The target is a DUF4911 domain-containing protein from Caldisericum exile, possibly a single domain of it.

Target sequence: MEDLNEVKKREVVRRIKMKKEWIWFVQAIFEDTHMAAITLGDSESLTFFYDKKNEDFINEYLSKIFAFLEKEDL

Starting nanobody, numbered sequentially rather than by an antibody scheme: QVQLQESGGGLVQPGGSLRLSCAASGDDFDSYAMGWYRQAPGHQRELVAVKISPDVDLYTESVKGRFTISRDNARKMVYLQMNSLKPEDTAVYYCNAGDKRPPKGSNRPNRYWGQGTQVTVSS

This is the structural model for those sequences.
């Protein structure tokens, strides 16, 4: 059983804005990875909670997803 | 709506290869993000790979470099080429189609699942 204080020390919290039409698509993708917990921040943001060891994974996914989303906006 | 049927699972030795296929039927195949997910006994179903667009693929870390997702929009097929298989890849593999954005007037896009195909990696 992990020490909850040690888990909190490794936890990263990020709020990321995006268009509301993409919010739950992004949320659905990340929920299926089990690498982050996600809550709706407001209608135009998601808040990500993840262990720092997963940060490179999270960043890679976000980079690819947002590259796609920017193309759709053009 | 779309219906999905997986095939190509089986028993294979460590280091071996399999190719999974997913046949889709229904309209608007091109509008879905197509993906592969897996579930091992006692574990939650997890993302393996998803193809968001022709240029954008996402893979879970444990399969990068070994697995390749592809899709053929003309035949409405999605594939998962699995190379260098390991015992920890043993799972039921599911094809998934998900709307990329909610339908107008809805809060939630639809997600459709196949029934799964068993992949077992054992000596």
């Amino acid at each position: 059983m992990e020490d909850l204080n040690e888990v909190k020390k490794r936890e990263v919290v990020r709020r990321i804005k995006m268009k509301k039409e993409w919010i739950w698509f992004v949320q659905a993708i990340f929920e299926d990875t089990h690498m982050a917990a996600i809550t709706l921040g407001d209608s135009e943001s998601l808040t990500f909670f993840y262990d720092k060891k997963n940060e490179d994974f999270i960043n890679e996914y976000l980079s690819k997803i947002f590259a796609f989303l920017e193309k759709e906006d053009l | 709506q779309v219906q999905l049927q997986e095939s190509g699972g089986g028993l294979v030795q460590p280091g071996g290869s399999l190719r999974l296929s997913c046949a889709a039927s229904g309209d608007d195949f091109d509008s879905y993000a197509m993906g592969w997910y897996r579930q091992a006994p006692g574990h939650q179903r997890e993302l393996v790979a998803v193809k968001i667009s022709p240029d954008v693929d996402l893979y879970t870390e444990s399969v990068k470099g070994r697995f390749t997702i592809s899709r053929d929009n003309a035949r409405k097929m999605v594939y998962l080429q699995m190379n260098s298989l390991k015992p920890e890849d043993t799972a039921v593999y599911y094809c998934n189609a998900g709307d990329k954005r909610p339908p107008k007037g809805s809060n939630r896009p639809n997600r459709y699942w196949g029934q799964g195909t068993q992949v077992t990696v054992s000596s």

All structures and outcomes here come from computation, and none has been measured.

The first design carries I52T and R108Q. Predicted effect on the binder's hold on the target: looser. In the starting nanobody, CDR2 residue Ile52 rests against the target's Phe25 and Phe68, while Arg108 in CDR3 only grazes the target's Trp24. The variant cannot be placed reliably on the target, so its contacts are unknown. A small, polar threonine is plausibly a poor partner for aromatic rings, though the replacement at 108 may contribute. The starting nanobody remains the current lead.

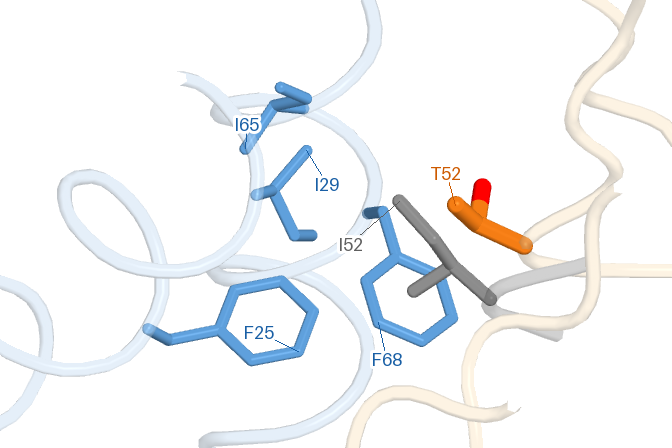
I52T near target Phe25, Ile29, Ile65 and Phe68, with the old side chain gray, the new one orange and target residues blue. Dashes in these pictures mark polar contacts in a single prediction; the text follows the consensus of the predictions, so the two can differ.

The I52Y and N107S replacements together reduce predicted affinity for the target. Binder Asn107 has only a marginal contact with target Trp24 to lose, which points to position 52 as the likelier cause. Tyrosine may be too bulky, or its hydroxyl too polar, for the space isoleucine fills beside the target's phenylalanines. No dependable binding mode emerges to check this against, and neither replacement is kept.

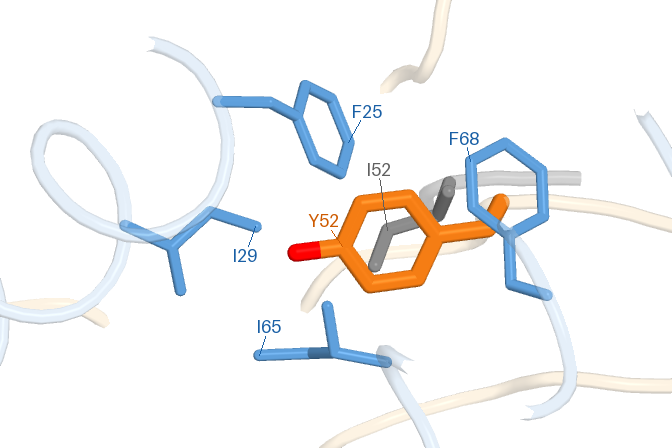
I52Y with target Phe25, Ile29, Ile65 and Phe68.

L58W and P102F, when placed in the current lead, shift modelled binding unfavorably. Leu58 in CDR2 lies against Tyr61, Lys64 and Ile65 of a target helix, and Pro102 in CDR3 leans on target Trp24. Both replacements bring in large aromatic rings, and the arrangement of the complex becomes uncertain. Crowding at 58 or a change in loop shape at 102 could be responsible. The current lead stands.

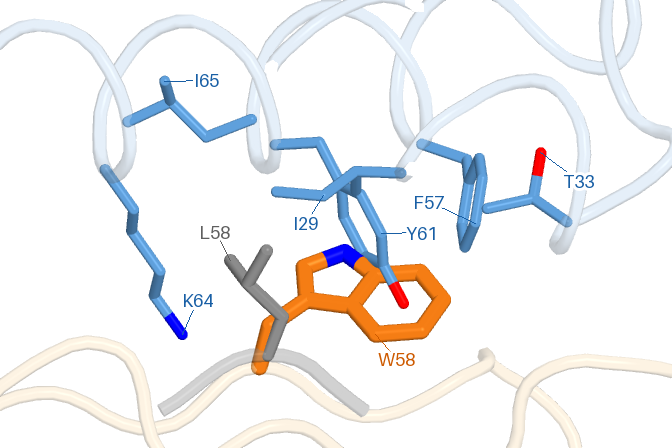
L58W, with the variant laid onto the earlier design's pose, near target Ile29, Thr33, Phe57, Tyr61, Lys64 and Ile65.

Against the target, K100R with P109N makes for a much better binder in the prediction. Both CDR3 positions keep their partners: Arg100 meets target Phe25 and Phe68 as the lysine does, and Asn109 takes over the proline's contact with target Trp24. The gains appear elsewhere, as binder Leu58 reaches target Ile29 and binder Arg101 forms a salt bridge with target Glu21. Arginine's flat guanidinium group suits aromatic surfaces, and removing a proline may let the loop settle differently, but the effects cannot be separated. This design becomes the current lead.

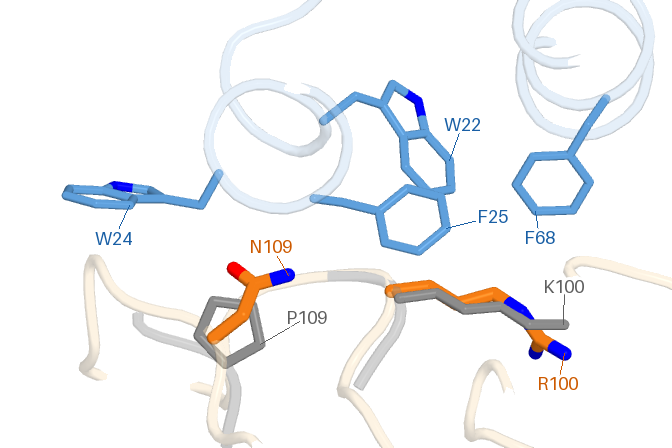
K100R and P109N with target Trp22, Trp24, Phe25 and Phe68.

The next change is D55Y with Y59V, both in CDR2, and the computed hold on the target is far looser. Binder Asp55 forms a salt bridge with target Lys71, which tyrosine cannot preserve. Binder Tyr59 shares a backbone hydrogen bond with target Tyr61. Valine could in principle keep such a bond, but might alter how the strand sits. The variant has no trustworthy placement to decide between these explanations, and it is set aside.

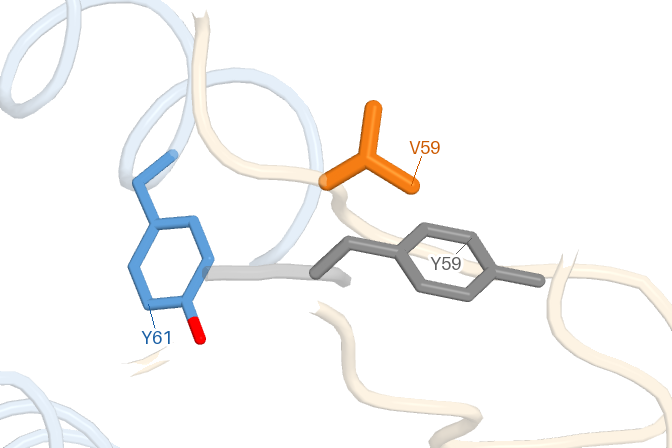
Y59V beside target Tyr61.

The D99S and N109P replacements sharply reduce expected affinity. Binder Asp99 only brushes target Phe25, while Asn109 rests on target Trp24, and the variant's position on the target is unresolved. Restoring the proline may undo part of the earlier gain. However, the starting nanobody forms a defined interface with Pro109, so the loss of Asp99, perhaps a support for the CDR3 loop, is also suspect. The current lead keeps both residues.

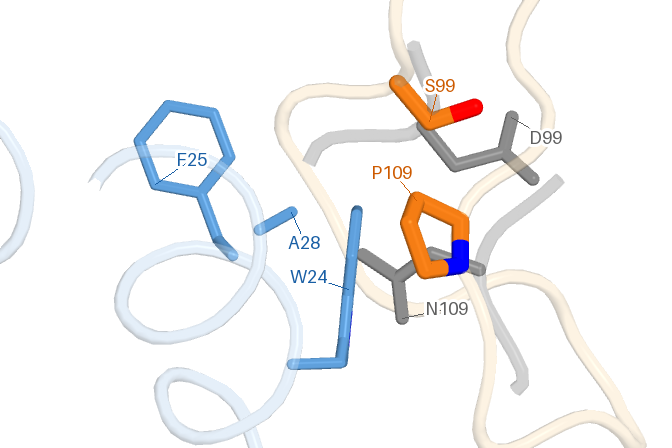
N109P and D99S near target Trp24, Phe25 and Ala28.

Placed alone in the current lead, V56I shifts predicted binding very unfavorably. In CDR2, isoleucine keeps the valine's contact with target Lys64 and also reaches target Phe68. Elsewhere, binder Val50 gains target Ile29, but binder Ile52 and Leu58 both lose it, and binder Pro102 leaves target Glu21. In this setting the extra carbon appears to nudge the interface out of register, so a new local contact comes at a greater cost nearby. Val56 stays.

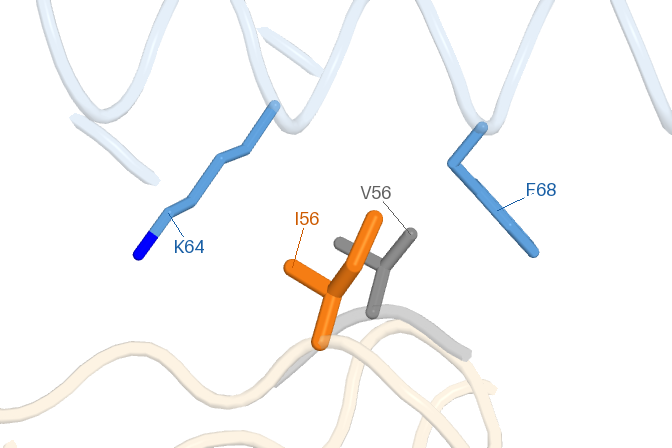
V56I with target Lys64 and Phe68.

Against the target, R101G with P102F is predicted to make a much worse binder. Arg101 of the binder lies along target Glu21 and Trp22 and forms salt bridges with target Glu21 and Glu72, while its neighbor Pro102 also touches Glu21. Glycine removes the charge and adds flexibility just as the rigid proline is lost, which could disorder this stretch of CDR3. As in the earlier design containing P102F, no reliable complex is obtained, although that replacement is not isolated in either. The current lead is unchanged.

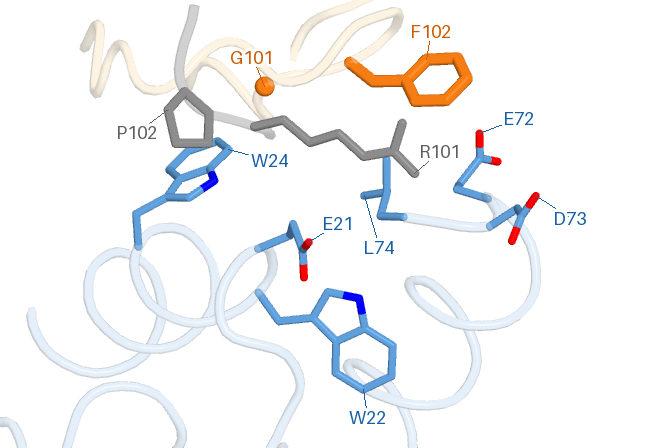
R101G and P102F near target Glu21, Trp22, Trp24, Glu72, Asp73 and Leu74.

The following design introduces A33V and I52L. Its modelled hold on the target is tighter. In CDR1, Val33 keeps the alanine's contact with target Phe25 and extends to Phe68. Leu52 retains both phenylalanines and trades target Ile29 for target Lys64 and Ile65, while binder Val50 picks up Ile29. In the framework, Arg45 gains a salt bridge with target Asp32, and Leu47 meets target Thr33.

There are losses too: binder Ser53 leaves target Phe68, binder Leu58 leaves target Ile29, and the salt bridge from binder Asp55 to target Lys71 disappears. Modest aliphatic adjustments seem to fit this hydrophobic patch well enough to outweigh them. The pair is carried into the current lead.

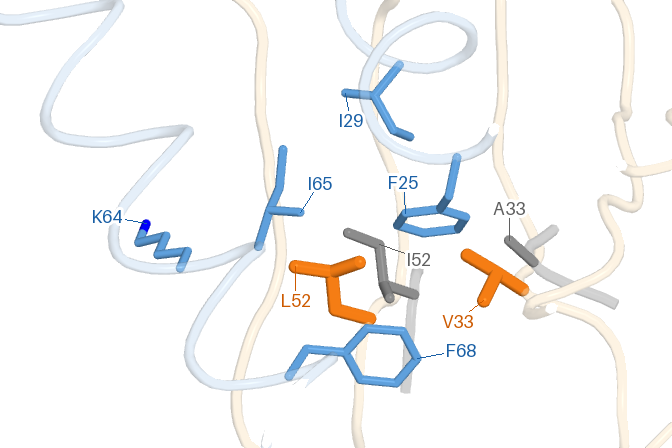
I52L and A33V with target Phe25, Ile29, Lys64, Ile65 and Phe68.

The G98M replacement enhances predicted affinity for the target. Gly98 in CDR3 has no steady contact, whereas methionine reaches target Trp24, Phe25, Ala28 and Ile29. Binder Asn110 also comes to rest on Trp24, while binder Asn107 gives up a backbone hydrogen bond to it. As the only replacement, G98M earns the credit, probably because its flexible, nonpolar side chain fills vacant space against the helix. It joins the current lead.

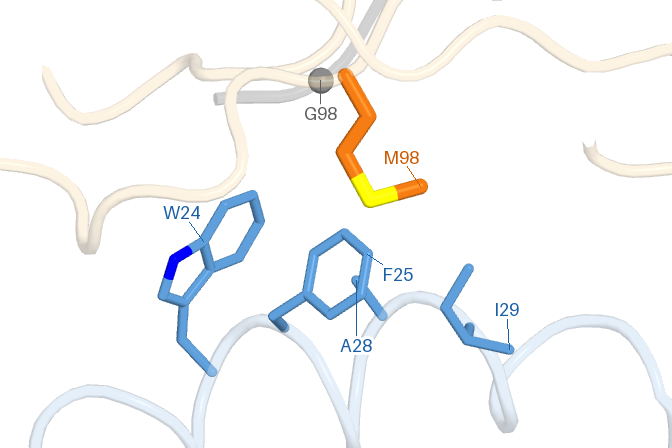
G98M with target Trp24, Phe25, Ala28 and Ile29.

P54D, placed in the current lead, leaves computed binding about where it was. Neither proline nor aspartate at this CDR2 position makes a lasting contact with the target, so the added charge presumably faces solvent. Pro54 is retained.

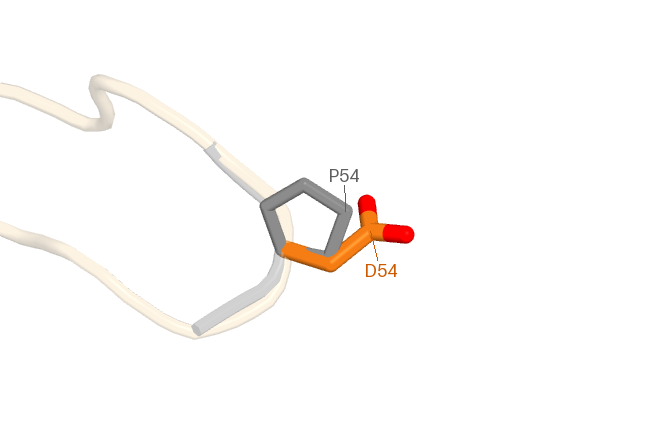
P54D, with no target residue close enough to be drawn.

Against the target, L58V with D99S makes for a far worse binder in the model. The shorter Val58 still touches target Tyr61 and Lys64 but no longer reaches Ile65, and binder Arg45 loses its close packing with target Asp32. Ser99 skims target Trp24 and Phe25, little different from the aspartate's faint contact with Trp24. A gap beside Ile65 is a reasonable explanation, but both designs containing D99S fare badly, so a role for Asp99 within the loop is also possible. Neither replacement is adopted.

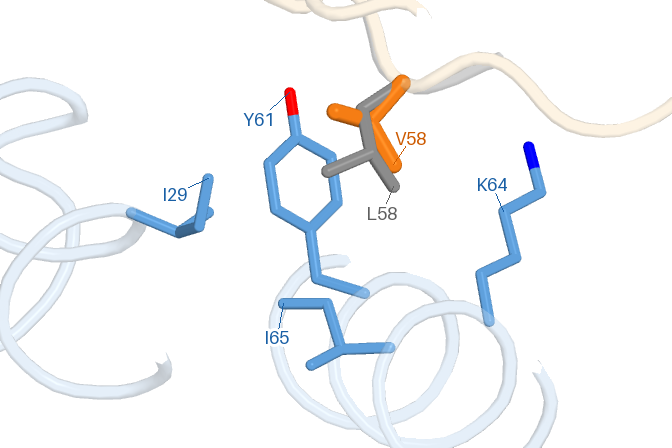
L58V with target Ile29, Tyr61, Lys64 and Ile65.

Next come P103I and R111L in CDR3, and the predicted hold is neither tighter nor looser. Binder Pro103 touches target Trp24, but isoleucine there finds no steady partner. Binder Arg111 lies on Trp24 and forms salt bridges with target Glu31 and Asp32, whereas leucine only grazes the tryptophan. Binder Leu58 does regain target Ile29. The contacts do not fully explain why the losses cost so little, though exposed salt bridges often contribute only weakly. The current lead stays.

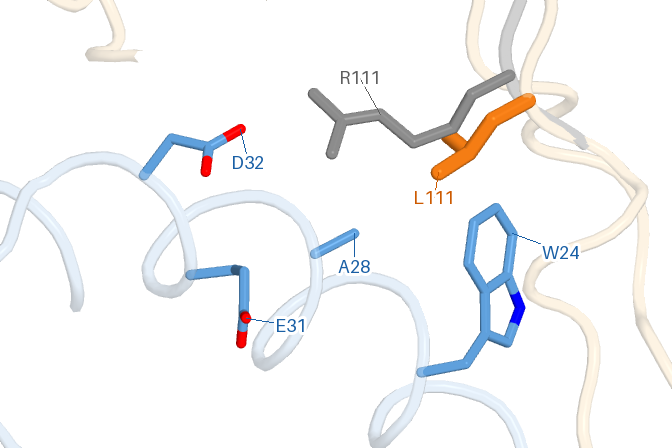
R111L near target Trp24, Ala28, Glu31 and Asp32.

The R101L and P103Y replacements are roughly neutral with respect to expected affinity. In the current lead, binder Arg101 engages the target through a backbone hydrogen bond to Trp24. Leu101 loses this and sits at the fringe of target Glu72, while position 103 moves from target Trp24 to target Glu21. This part of CDR3 seems able to exchange peripheral contacts, and a positive charge at 101 appears dispensable here. The pair is not taken forward.

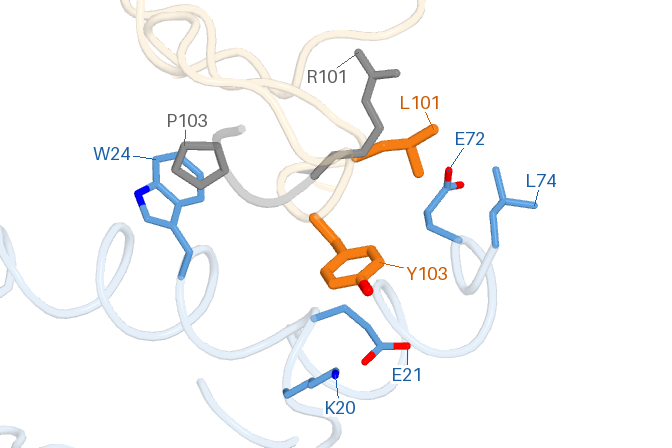
R101L and P103Y near target Lys20, Glu21, Trp24, Glu72 and Leu74.

R100G and P102I, when placed in the current lead, leave modelled binding essentially unchanged. Binder Arg100 lies against target Phe25, Phe68 and Glu72, with a salt bridge to Glu72 and a backbone hydrogen bond to Trp24. Glycine keeps only glancing contact with Trp24 and Phe25. Meanwhile, binder Ile102 makes a backbone hydrogen bond to Trp24 in place of the proline's packing, and binder Lys104 moves onto that residue. Loop rearrangement may offset the loss, or burying the arginine's charge may cancel much of its benefit. The current lead is retained.

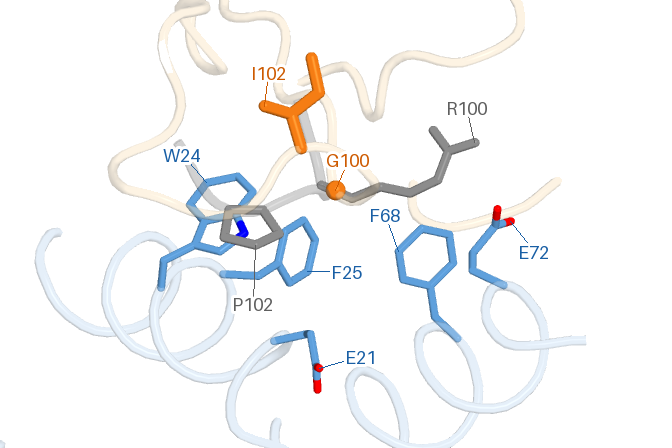
R100G and P102I near target Glu21, Trp24, Phe25, Phe68 and Glu72.

Against the target, V56I with R100I is predicted to make a better binder. Ile100 gives up the arginine's salt bridge and backbone hydrogen bond, but stays against target Phe25, Phe68 and Glu72 and adds Leu74. A nonpolar side chain plausibly suits this largely hydrophobic site. Ile56 touches only target Lys64, as the valine does. Binder Leu58 regains target Ile29 and binder Arg111 meets target Ala28, while binder Leu47 loses target Thr33.

V56I alone is strongly unfavorable in the earlier background, where it reaches Phe68 and its neighbors lose Ile29. Its effect may therefore depend on the surrounding residues, and the present gain cannot be assigned to either replacement. This design becomes the current lead.

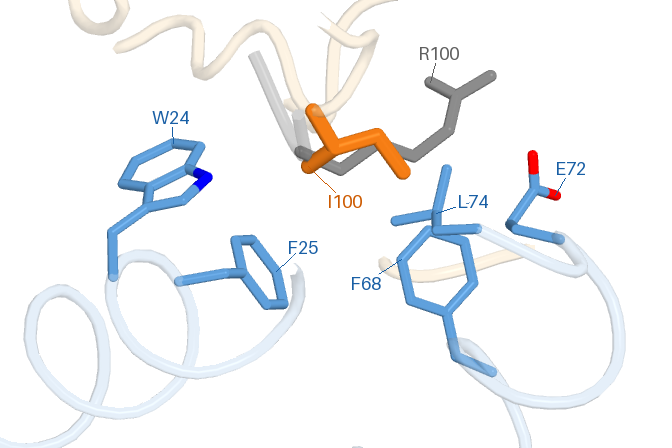
R100I with target Trp24, Phe25, Phe68, Glu72 and Leu74.

That design is the best overall, with a confidently modelled interface and far better predicted binding than the start. It differs from the starting nanobody by A33V, I52L, V56I, G98M, K100I and P109N.

Final sequence: QVQLQESGGGLVQPGGSLRLSCAASGDDFDSYVMGWYRQAPGHQRELVAVKLSPDIDLYTESVKGRFTISRDNARKMVYLQMNSLKPEDTAVYYCNAMDIRPPKGSNRNNRYWGQGTQVTVSS

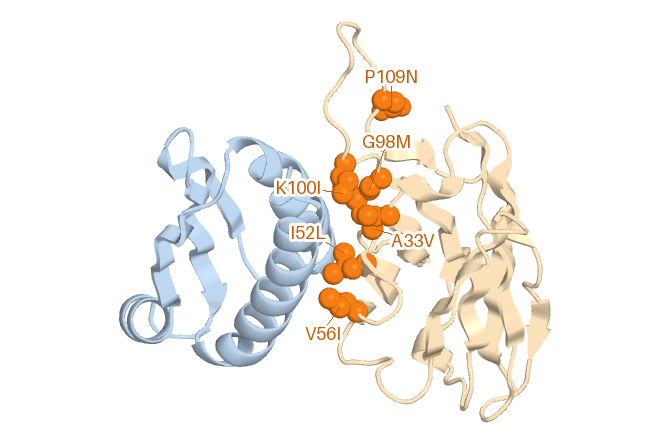
The whole final complex, with the target pale blue, the binder pale orange and side chains that differ from the start as orange spheres.

The predictions favor aliphatic side chains over the target's helical patch of Phe25, Ile29, Ile65 and Phe68. Binder Val33, Leu52, Met98 and Ile100 surround Phe25, while Val50 and Leu58 help cover Ile29, with Leu58 also reaching Ile65. Methionine at 98 is the only gain traced to a single replacement. Leucine is the preferred residue among those tried at 52 and 58, and isoleucine at 56 appears to suit only some backgrounds.

Around this core, the favored design keeps polar anchors: binder Arg45, Leu47 and Arg111 engage target Asp32 through salt bridges or backbone bonding, binder Asp57 and Tyr59 make backbone hydrogen bonds with target Lys64 and Tyr61, and binder Lys64 pairs with target Glu60. Binder positions 54, 101, 103 and 111 tolerate some replacements without predicted gain. The predictions argue against threonine or tyrosine at 52, tryptophan or valine at 58, serine at 99, phenylalanine at 102, and the D55Y and Y59V pair, though each is seen only alongside another replacement. Above all, they favor filling vacant hydrophobic space without displacing neighboring contacts.